Mutating a nanobody against a DUF4183 domain-containing protein

The target is a DUF4183 domain-containing protein from Bacillales.

Target sequence: MAEKTFVNNSPATLQMTIFIRQGNEPFNQDGTVSFTLNPGESLLVSFGDPQNMFLNGLLLFTIFNGDLYSKIQFVTVASSELDNLLNINNTITITKTNTDYVISGSNV

Starting nanobody, numbered sequentially along the chain: QVQLQESGGGLVQAGGSLRLSCAASGNTSDLAALGWYRQAPGKEREFVAAIQIFGITLYADSVKGRFTISRDNAKNTVYLQMNSLKPEDTAVYYCASSNGDYWGQGTQVTVSS

Backbone model:
């Protein structure tokens, strides 16, 4: 089992779906995990198994100011900026800017 | 490009039911979520319900428990089952993708008392 903390540093409730990598290659999928992050919430999420410990991406799905919003990010290249962000860090933080959500990583 | 085509609107008595369909065609691999908005005469458009590609749904409070959104991935079609309809549900219903990228032409729903 892998674990990551997801932090919603935004004023909106976020419906999150993370994509589990099958093995080590970014184009292989091993399913998804979905969870809700309320405003300001941190949640420790367990996923995968000893053979499937990495993420391939995420889907952010929410209603903000009455409008439907989504953001999807997929890793397509091993060791890309997104791959490192998702898989080197134990904490993923979602922050809202004026018109978008940005994803950042840290280790605590 | 994606085209969205609504169908299933019509006239129904209060307390009745109606099922709307939204068929997506074109480059549908870019669609993370599809949903429904509605607009009554003289009112602003309001969100009704949406479903994302893995089946997670969102509903406006005004329709929770009465409306159910579902998705048939093989047909690239989203359905809105509307039960216990009220005159205040009367509106043009629009299918739309998330982020406002694609919109259908709308289908009229009229609920008579």

All structures and outcomes here are computed by a prediction model rather than measured, and real binding may differ.

1. Problem: What happens when the binder's CDR3 is mutated from serine 98 to asparagine? Solution: A large predicted loss follows, and the starting design remains the parent. Ser98 lies against the target's Leu68 and Tyr69 and hydrogen bonds to its Ser70. The mutant cannot be placed reliably, so its contacts are unknown. In this parent, the longer amide may fit poorly where a small hydroxyl serves.

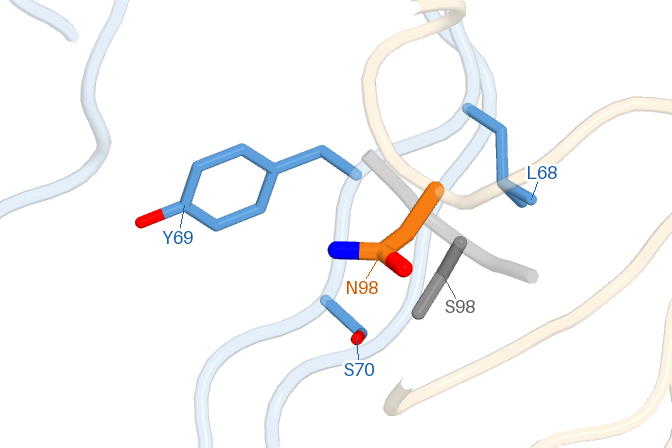
Serine 98 to asparagine near target Leu68, Tyr69 and Ser70, with the old side chain gray, the new one orange and target residues blue. In every panel, a dashed line is a polar contact in that particular model; a bond that most other predictions lack is treated as absent in the text.

2. Problem: CDR2 takes glutamine 52 to asparagine, phenylalanine 54 to leucine, isoleucine 56 to phenylalanine and leucine 58 to isoleucine. How does it fare? Solution: It is predicted to bind much worse. In the parent, these residues cover a largely hydrophobic patch of target strands, including Phe19, Leu59, Phe61 and Ile63. Reshaping them together may spoil that fit, but the binding position becomes uncertain and no single mutation can be blamed.

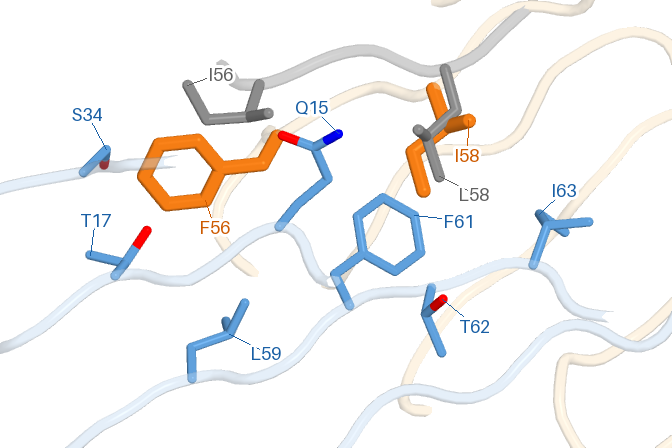
Leucine 58 to isoleucine and isoleucine 56 to phenylalanine, with target Gln15, Phe61 and Ile63.

3. Problem: What does glutamine 52 to phenylalanine do alone? Solution: Computed binding goes down sharply. The binder's Gln52 hydrogen bonds to target Thr17 while resting on Leu59 and Phe61. A phenyl ring cannot make that bond and may be too bulky here, though no dependable complex emerges to confirm this.

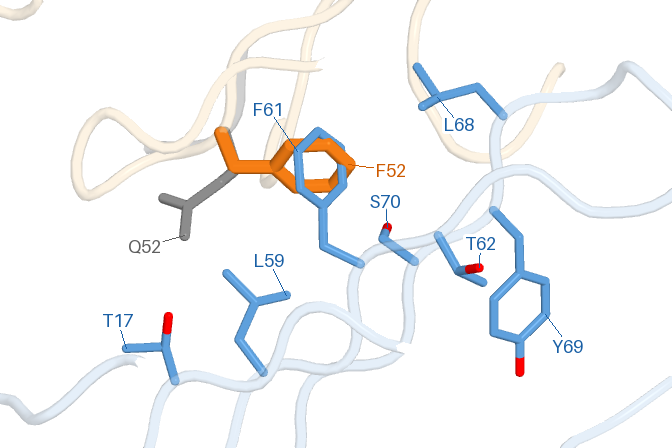
Glutamine 52 to phenylalanine, overlaid on the parent's pose near target Thr17, Leu59 and Phe61.

4. Problem: What follows from alanine 33 to leucine in CDR1, with glutamine 52 to methionine, isoleucine 56 to methionine and threonine 57 to aspartate in CDR2? Solution: The variant is far inferior by the score. The binder's Ala33, Gln52 and Ile56 all sit against target Phe61, which Thr57 only grazes. Crowding that ring or putting a charge nearby could be costly, but the complex is too uncertain to tell.

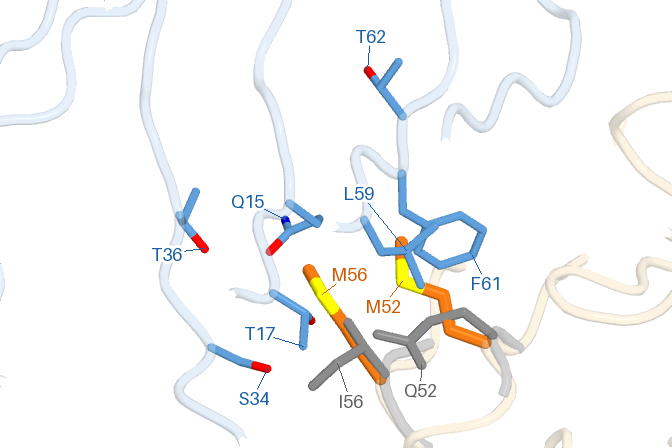
Isoleucine 56 and glutamine 52, each to methionine, overlaid on the parent's pose near target Gln15, Thr17 and Phe61.

5. Problem: How does the binder respond to isoleucine 53 to methionine, phenylalanine 54 to leucine, leucine 58 to tyrosine and asparagine 99 to leucine? Solution: The predicted loss is large, with no trustworthy placement. In the parent, Ile53 brushes target Leu59, Phe54 covers Thr17, Phe19, Thr32 and Leu59, and Leu58 meets Phe61, Thr62 and Ile63. The binder's Asn99 pairs backbone to backbone with target Leu68 and bonds to the Ser70 backbone. Losing its amide may matter, but is not tested separately.

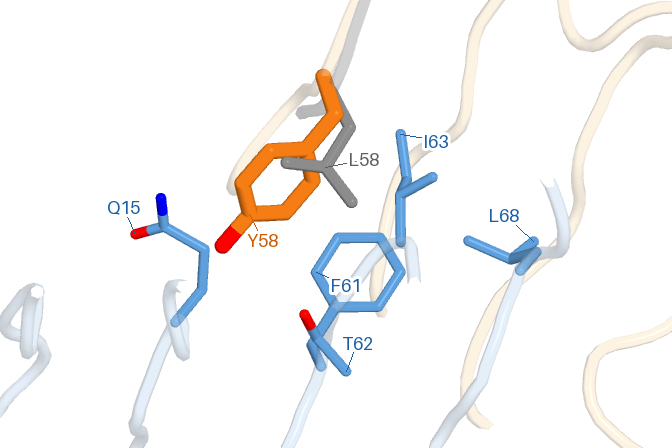
Leucine 58 to tyrosine, overlaid on the parent's pose near target Phe61, Thr62 and Ile63.

6. Problem: What comes of alanine 50 to phenylalanine, isoleucine 56 to valine, threonine 57 to asparagine and serine 97 to aspartate? Solution: Computed binding drops steeply, and the docking is unclear. The binder's small Ala50 fits against target Phe61 and Leu68, where a ring may lack room. Valine offers less surface than Ile56, and aspartate brings charge to a position that skims target Leu68. Any of these could contribute.

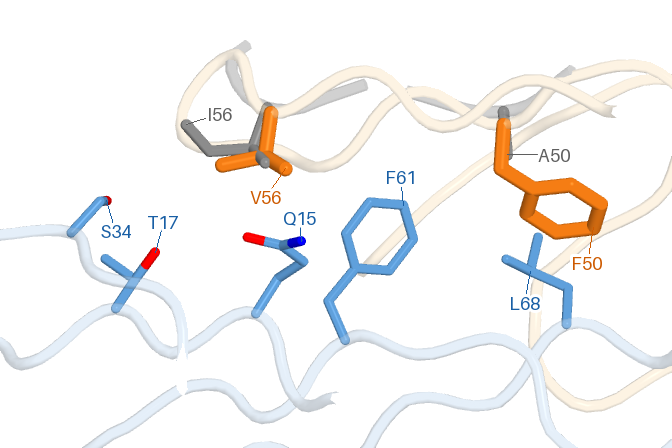
Isoleucine 56 to valine and alanine 50 to phenylalanine, overlaid on the parent's pose near target Gln15, Phe61 and Leu68.

7. Problem: What is the effect of serine 98 to leucine? Solution: This mutant is predicted to bind far worse and finds no convincing position. Leucine adds bulk beside target Leu68 and Tyr69 and cannot keep the side-chain hydrogen bond to Ser70. Together with trial 1, this suggests little room for enlargement here in the starting design.

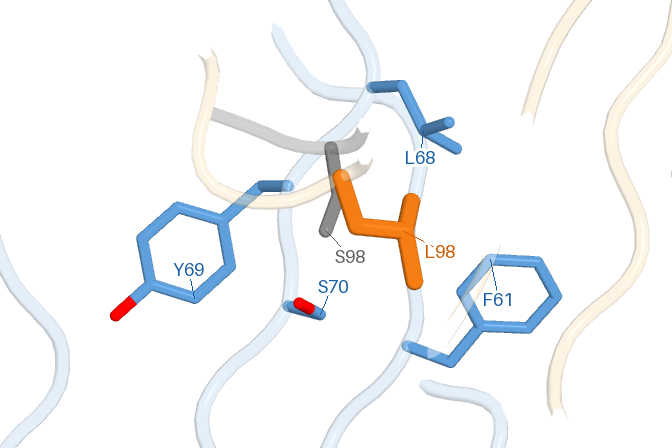
Serine 98 to leucine, overlaid on the parent's pose near target Leu68, Tyr69 and Ser70.

8. Problem: How does glutamine 52 to methionine perform by itself? Solution: It brings a large predicted loss and an unresolved complex. Methionine is about as long as glutamine but lacks the amide that bonds to target Thr17. As with phenylalanine, a nonpolar side chain seems unsuitable despite the neighboring target Leu59 and Phe61.

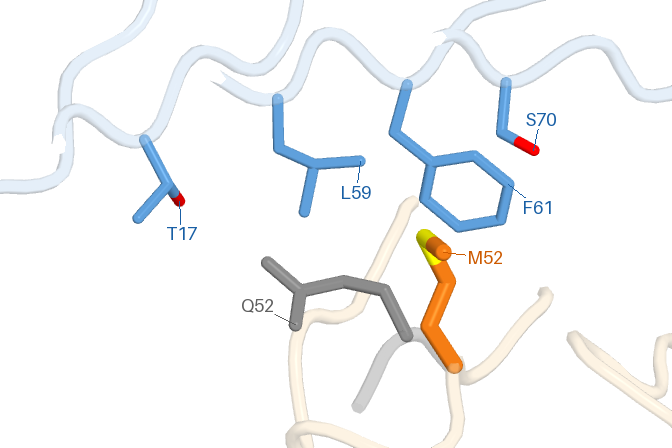
Glutamine 52 to methionine, with target Thr17, Leu59 and Phe61.

9. Problem: What results from alanine 32 to methionine, isoleucine 56 to aspartate, threonine 57 to arginine and asparagine 99 to glycine? Solution: By the score, the result is greatly inferior. The binder's Ala32 only edges up to target Leu59 and Ser70, but Ile56 lies across Gln15, Ser34 and Phe61. Aspartate trades that nonpolar surface for charge, and glycine removes the Asn99 side chain. With no reliable structure, the cause stays open.

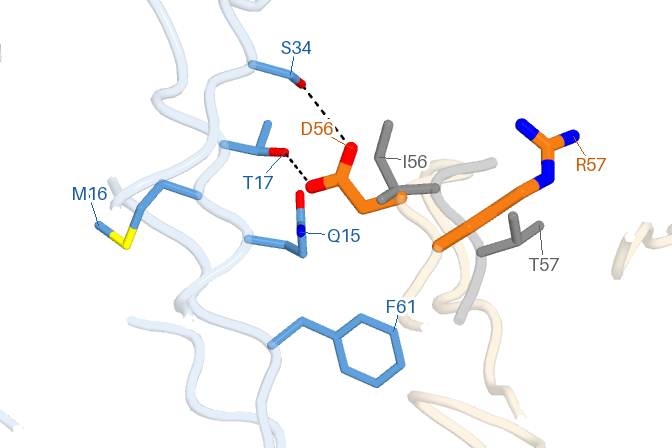
Isoleucine 56 to aspartate and threonine 57 to arginine, with target Gln15, Ser34 and Phe61.

10. Problem: How do glycine 35 to aspartate, threonine 57 to leucine, leucine 58 to tyrosine and serine 98 to threonine work together? Solution: Computed binding falls a long way, leaving the placement in doubt. The binder's Gly35 just reaches target Leu68, so aspartate might bury a charge there. Tyrosine may crowd target Phe61 and Ile63, while threonine keeps a hydroxyl but adds a branch. Their effects cannot be separated.

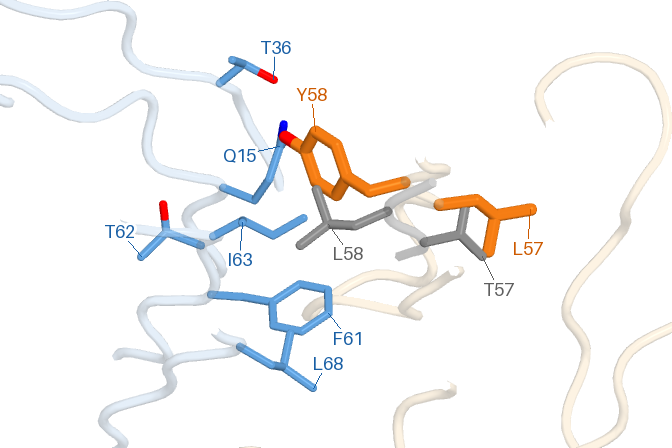
Leucine 58 to tyrosine and threonine 57 to leucine, overlaid on the parent's pose near target Gln15, Phe61 and Ile63.

11. Problem: What about isoleucine 51 to methionine, phenylalanine 54 to tryptophan, threonine 57 to tryptophan and serine 98 to histidine? Solution: Much worse binding is predicted, without a credible complex. The parent's Ile51 and Thr57 hardly meet target Phe61, whereas Phe54 and Ser98 are closely engaged. The larger rings may overfill the interface, though none is tested alone.

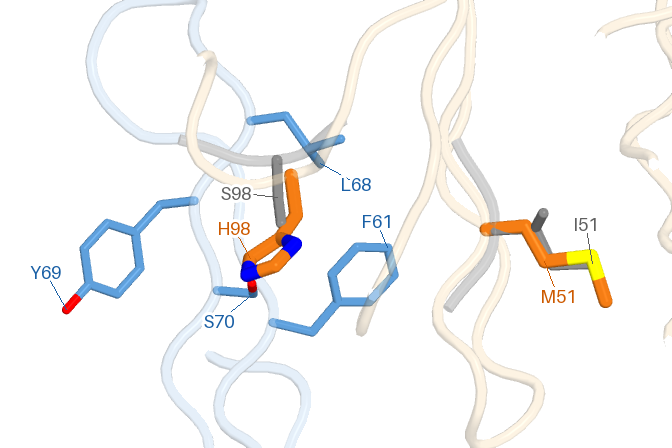
Serine 98 to histidine and isoleucine 51 to methionine, overlaid on the parent's pose near target Phe61, Leu68 and Ser70.

12. Problem: What does glycine 100 to asparagine do in CDR3? Solution: It gives a large predicted gain, and the mutant becomes the parent. Gly100 has no lasting contact with the target. Asn100 lightly touches target Asp67, and the binder's Ser98 now also rests against target Ser70. These small changes do not explain so large a gain. Replacing flexible glycine may steady the loop.

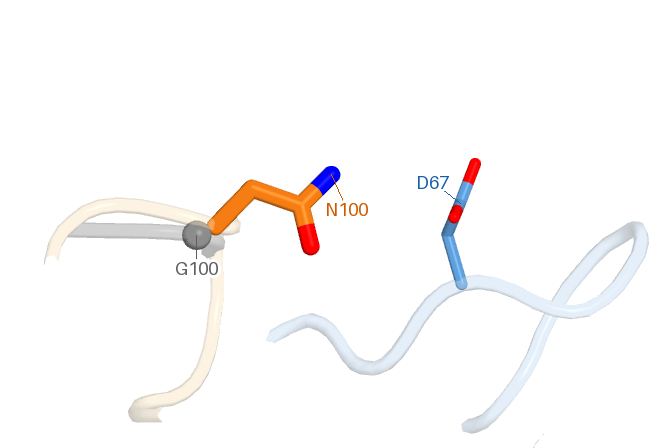
Glycine 100 to asparagine, with target Asp67.

13. Problem: How does glutamine 52 to asparagine compare with this parent? Solution: It is plainly inferior by the score and is dropped. The shorter amide keeps contact with target Phe61 but loses Leu59 and the hydrogen bond to Thr17. Elsewhere, the binder gains bonds to target Gln15 and Asp67 but gives up contacts with Ser34, Ile63 and Tyr69. In this setting, the losses apparently outweigh the additions.

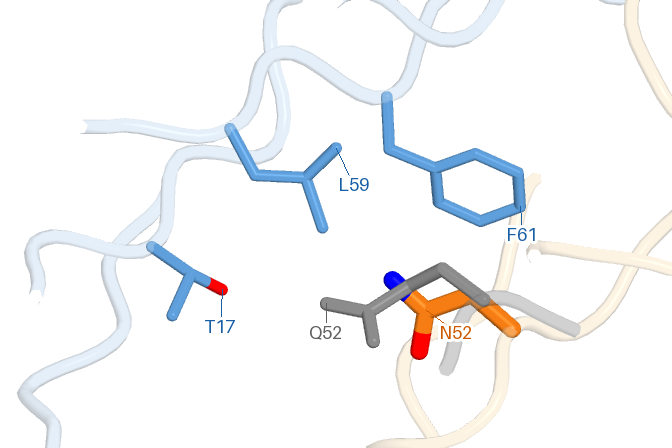
Glutamine 52 to asparagine, with target Thr17, Leu59 and Phe61.

14. Problem: What is the effect of alanine 32 to threonine in CDR1? Solution: Computed binding is essentially unchanged, so the parent stays. Where alanine only brushes target Leu59 and Ser70, threonine hydrogen bonds to Ser70 and leans on Ile72. Its hydroxyl and methyl suit those neighbors, but the cost of taking a hydroxyl out of water may offset the benefit.

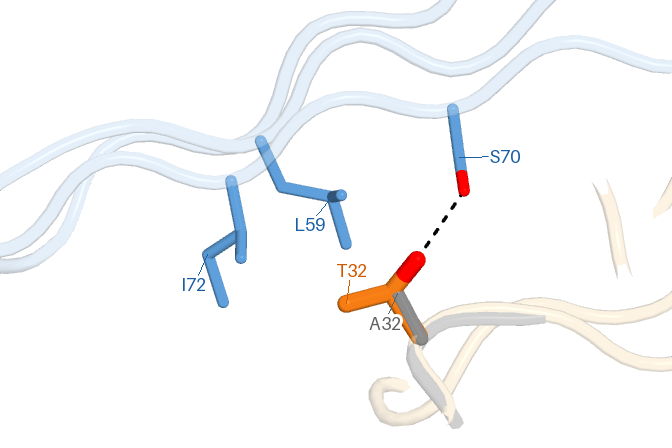
Alanine 32 to threonine, with target Leu59, Ser70 and Ile72.

15. Problem: What happens when alanine 32 to threonine, glutamine 52 to asparagine, leucine 58 to isoleucine and serine 98 to asparagine are combined? Solution: The variant is predicted to bind better and becomes the parent, carrying all four mutations. The binder's Thr32 bonds to both the side chain and backbone of target Ser70 and touches Ile72. Ile58 keeps leucine's contacts with target Gln15, Phe61, Thr62 and Ile63, while Asn52 retains only target Phe61 and Asn98 only target Ser70. The binder's Tyr37 and Asn100 gain bonds to the backbones of target Gly66 and Leu68, respectively, although some packing on Ser34, Leu68 and Tyr69 disappears. Singly, in earlier parents, Thr32 is neutral and both asparagines are predicted losses, so the gain probably depends on the combination.

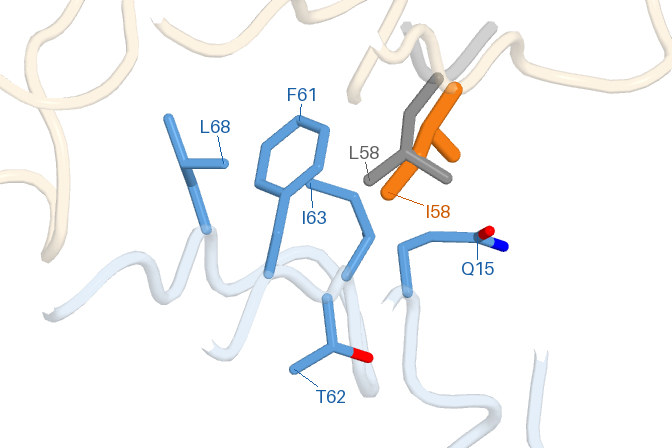
Leucine 58 to isoleucine, with target Gln15, Phe61, Thr62 and Ile63.

16. Problem: What follows from alanine 33 to asparagine, glycine 35 to valine, phenylalanine 54 to histidine and threonine 57 to tryptophan? Solution: There is a large predicted loss, and the binder's position becomes unreliable. The parent's Ala33 and Gly35 face target Phe61 and Leu68, where bigger side chains may collide. Histidine also puts a more polar ring by target Phe19 and Leu59. No one mutation is singled out.

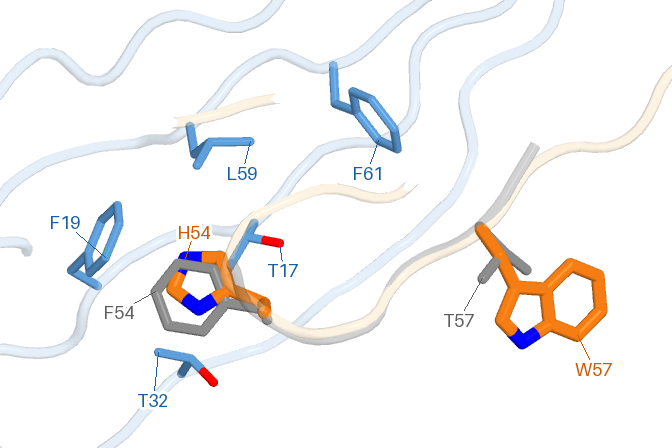
Phenylalanine 54 to histidine and threonine 57 to tryptophan, overlaid on the parent's pose near target Phe19, Leu59 and Phe61.

17. Problem: How does isoleucine 53 to arginine fare in CDR2? Solution: Computed binding goes down greatly. In this parent, Ile53 sits on target Leu59, whereas arginine holds no stable contact. The binder shifts, and its Phe54 leaves target Thr17 and Thr32. A long, charged side chain seems a poor partner for this hydrophobic spot.

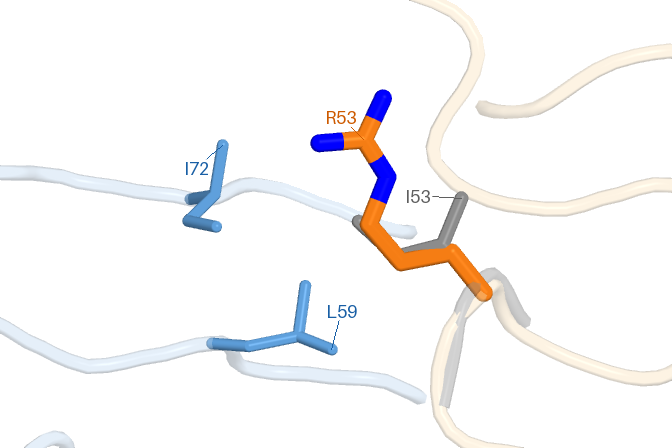
Isoleucine 53 to arginine, with target Leu59 and Ile72.

18. Problem: What does phenylalanine 54 to tyrosine change? Solution: The two are about level by the score, and the parent is kept. Tyrosine holds on to target Phe19 and Leu59 but loses target Thr17 and Thr32. This suggests that the ring's hydrophobic contacts matter more than those with the threonines.

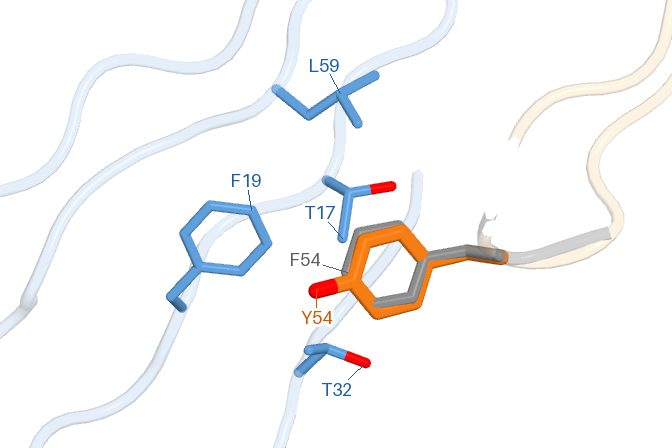
Phenylalanine 54 to tyrosine, with target Thr17, Phe19, Thr32 and Leu59.

19. Problem: What comes of threonine 32 to valine, glycine 35 to lysine, isoleucine 58 to leucine and asparagine 98 to glutamine? Solution: Far worse binding is predicted, with no dependable placement. Valine lacks the hydroxyl that bonds to target Ser70, glutamine lengthens another of Ser70's partners, and lysine adds bulk and charge near target Leu68. Leucine at binder position 58 works in earlier parents, making it a less likely cause, but nothing is isolated.

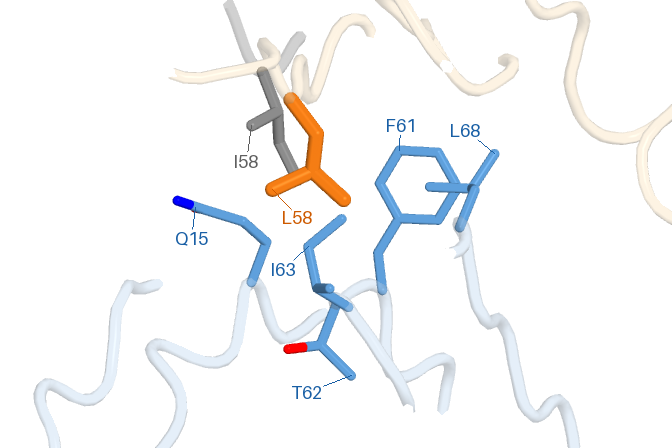
Isoleucine 58 to leucine, with target Gln15, Phe61, Thr62 and Ile63.

The best design is that of trial 15, which has a confidently modelled interface and is predicted to bind far better than the start. It carries glycine 100 to asparagine, alanine 32 to threonine, glutamine 52 to asparagine, leucine 58 to isoleucine and serine 98 to asparagine.

Final sequence: QVQLQESGGGLVQAGGSLRLSCAASGNTSDLTALGWYRQAPGKEREFVAAINIFGITIYADSVKGRFTISRDNAKNTVYLQMNSLKPEDTAVYYCASNNNDYWGQGTQVTVSS

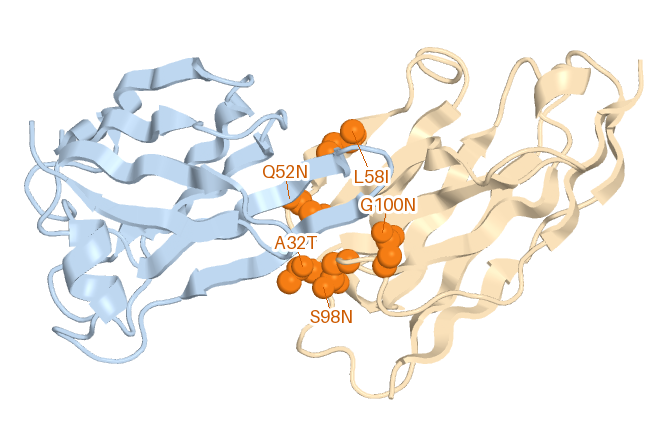
The final complex, with the target pale blue, the binder pale orange and side chains that differ from the start as orange spheres.

The predictions favor a binder that covers the target's hydrophobic strands closely. Small Ala33 and Ala50, with aliphatic Ile56 and Ile58, surround target Phe61, while the binder's Phe47 meets target Ile63. Over target Leu59 and Phe19, the preference is for nonpolar Ile53 and a phenylalanine or tyrosine at binder position 54.

Along target Gly66 to Ser70, the predictions favor neutral hydrogen-bonding partners: the binder's Thr32, Tyr37, Asn99 and Asn100, the last giving the only gain traced to a single mutation. Binder positions 52 and 98 suit polar side chains, with asparagine favored only in the combination of trial 15.

The predictions argue against phenylalanine or methionine at binder position 52, leucine at 98 and arginine at 53. Enlarging binder positions 33, 35 or 50 also looks risky, although that evidence comes only from combined mutations.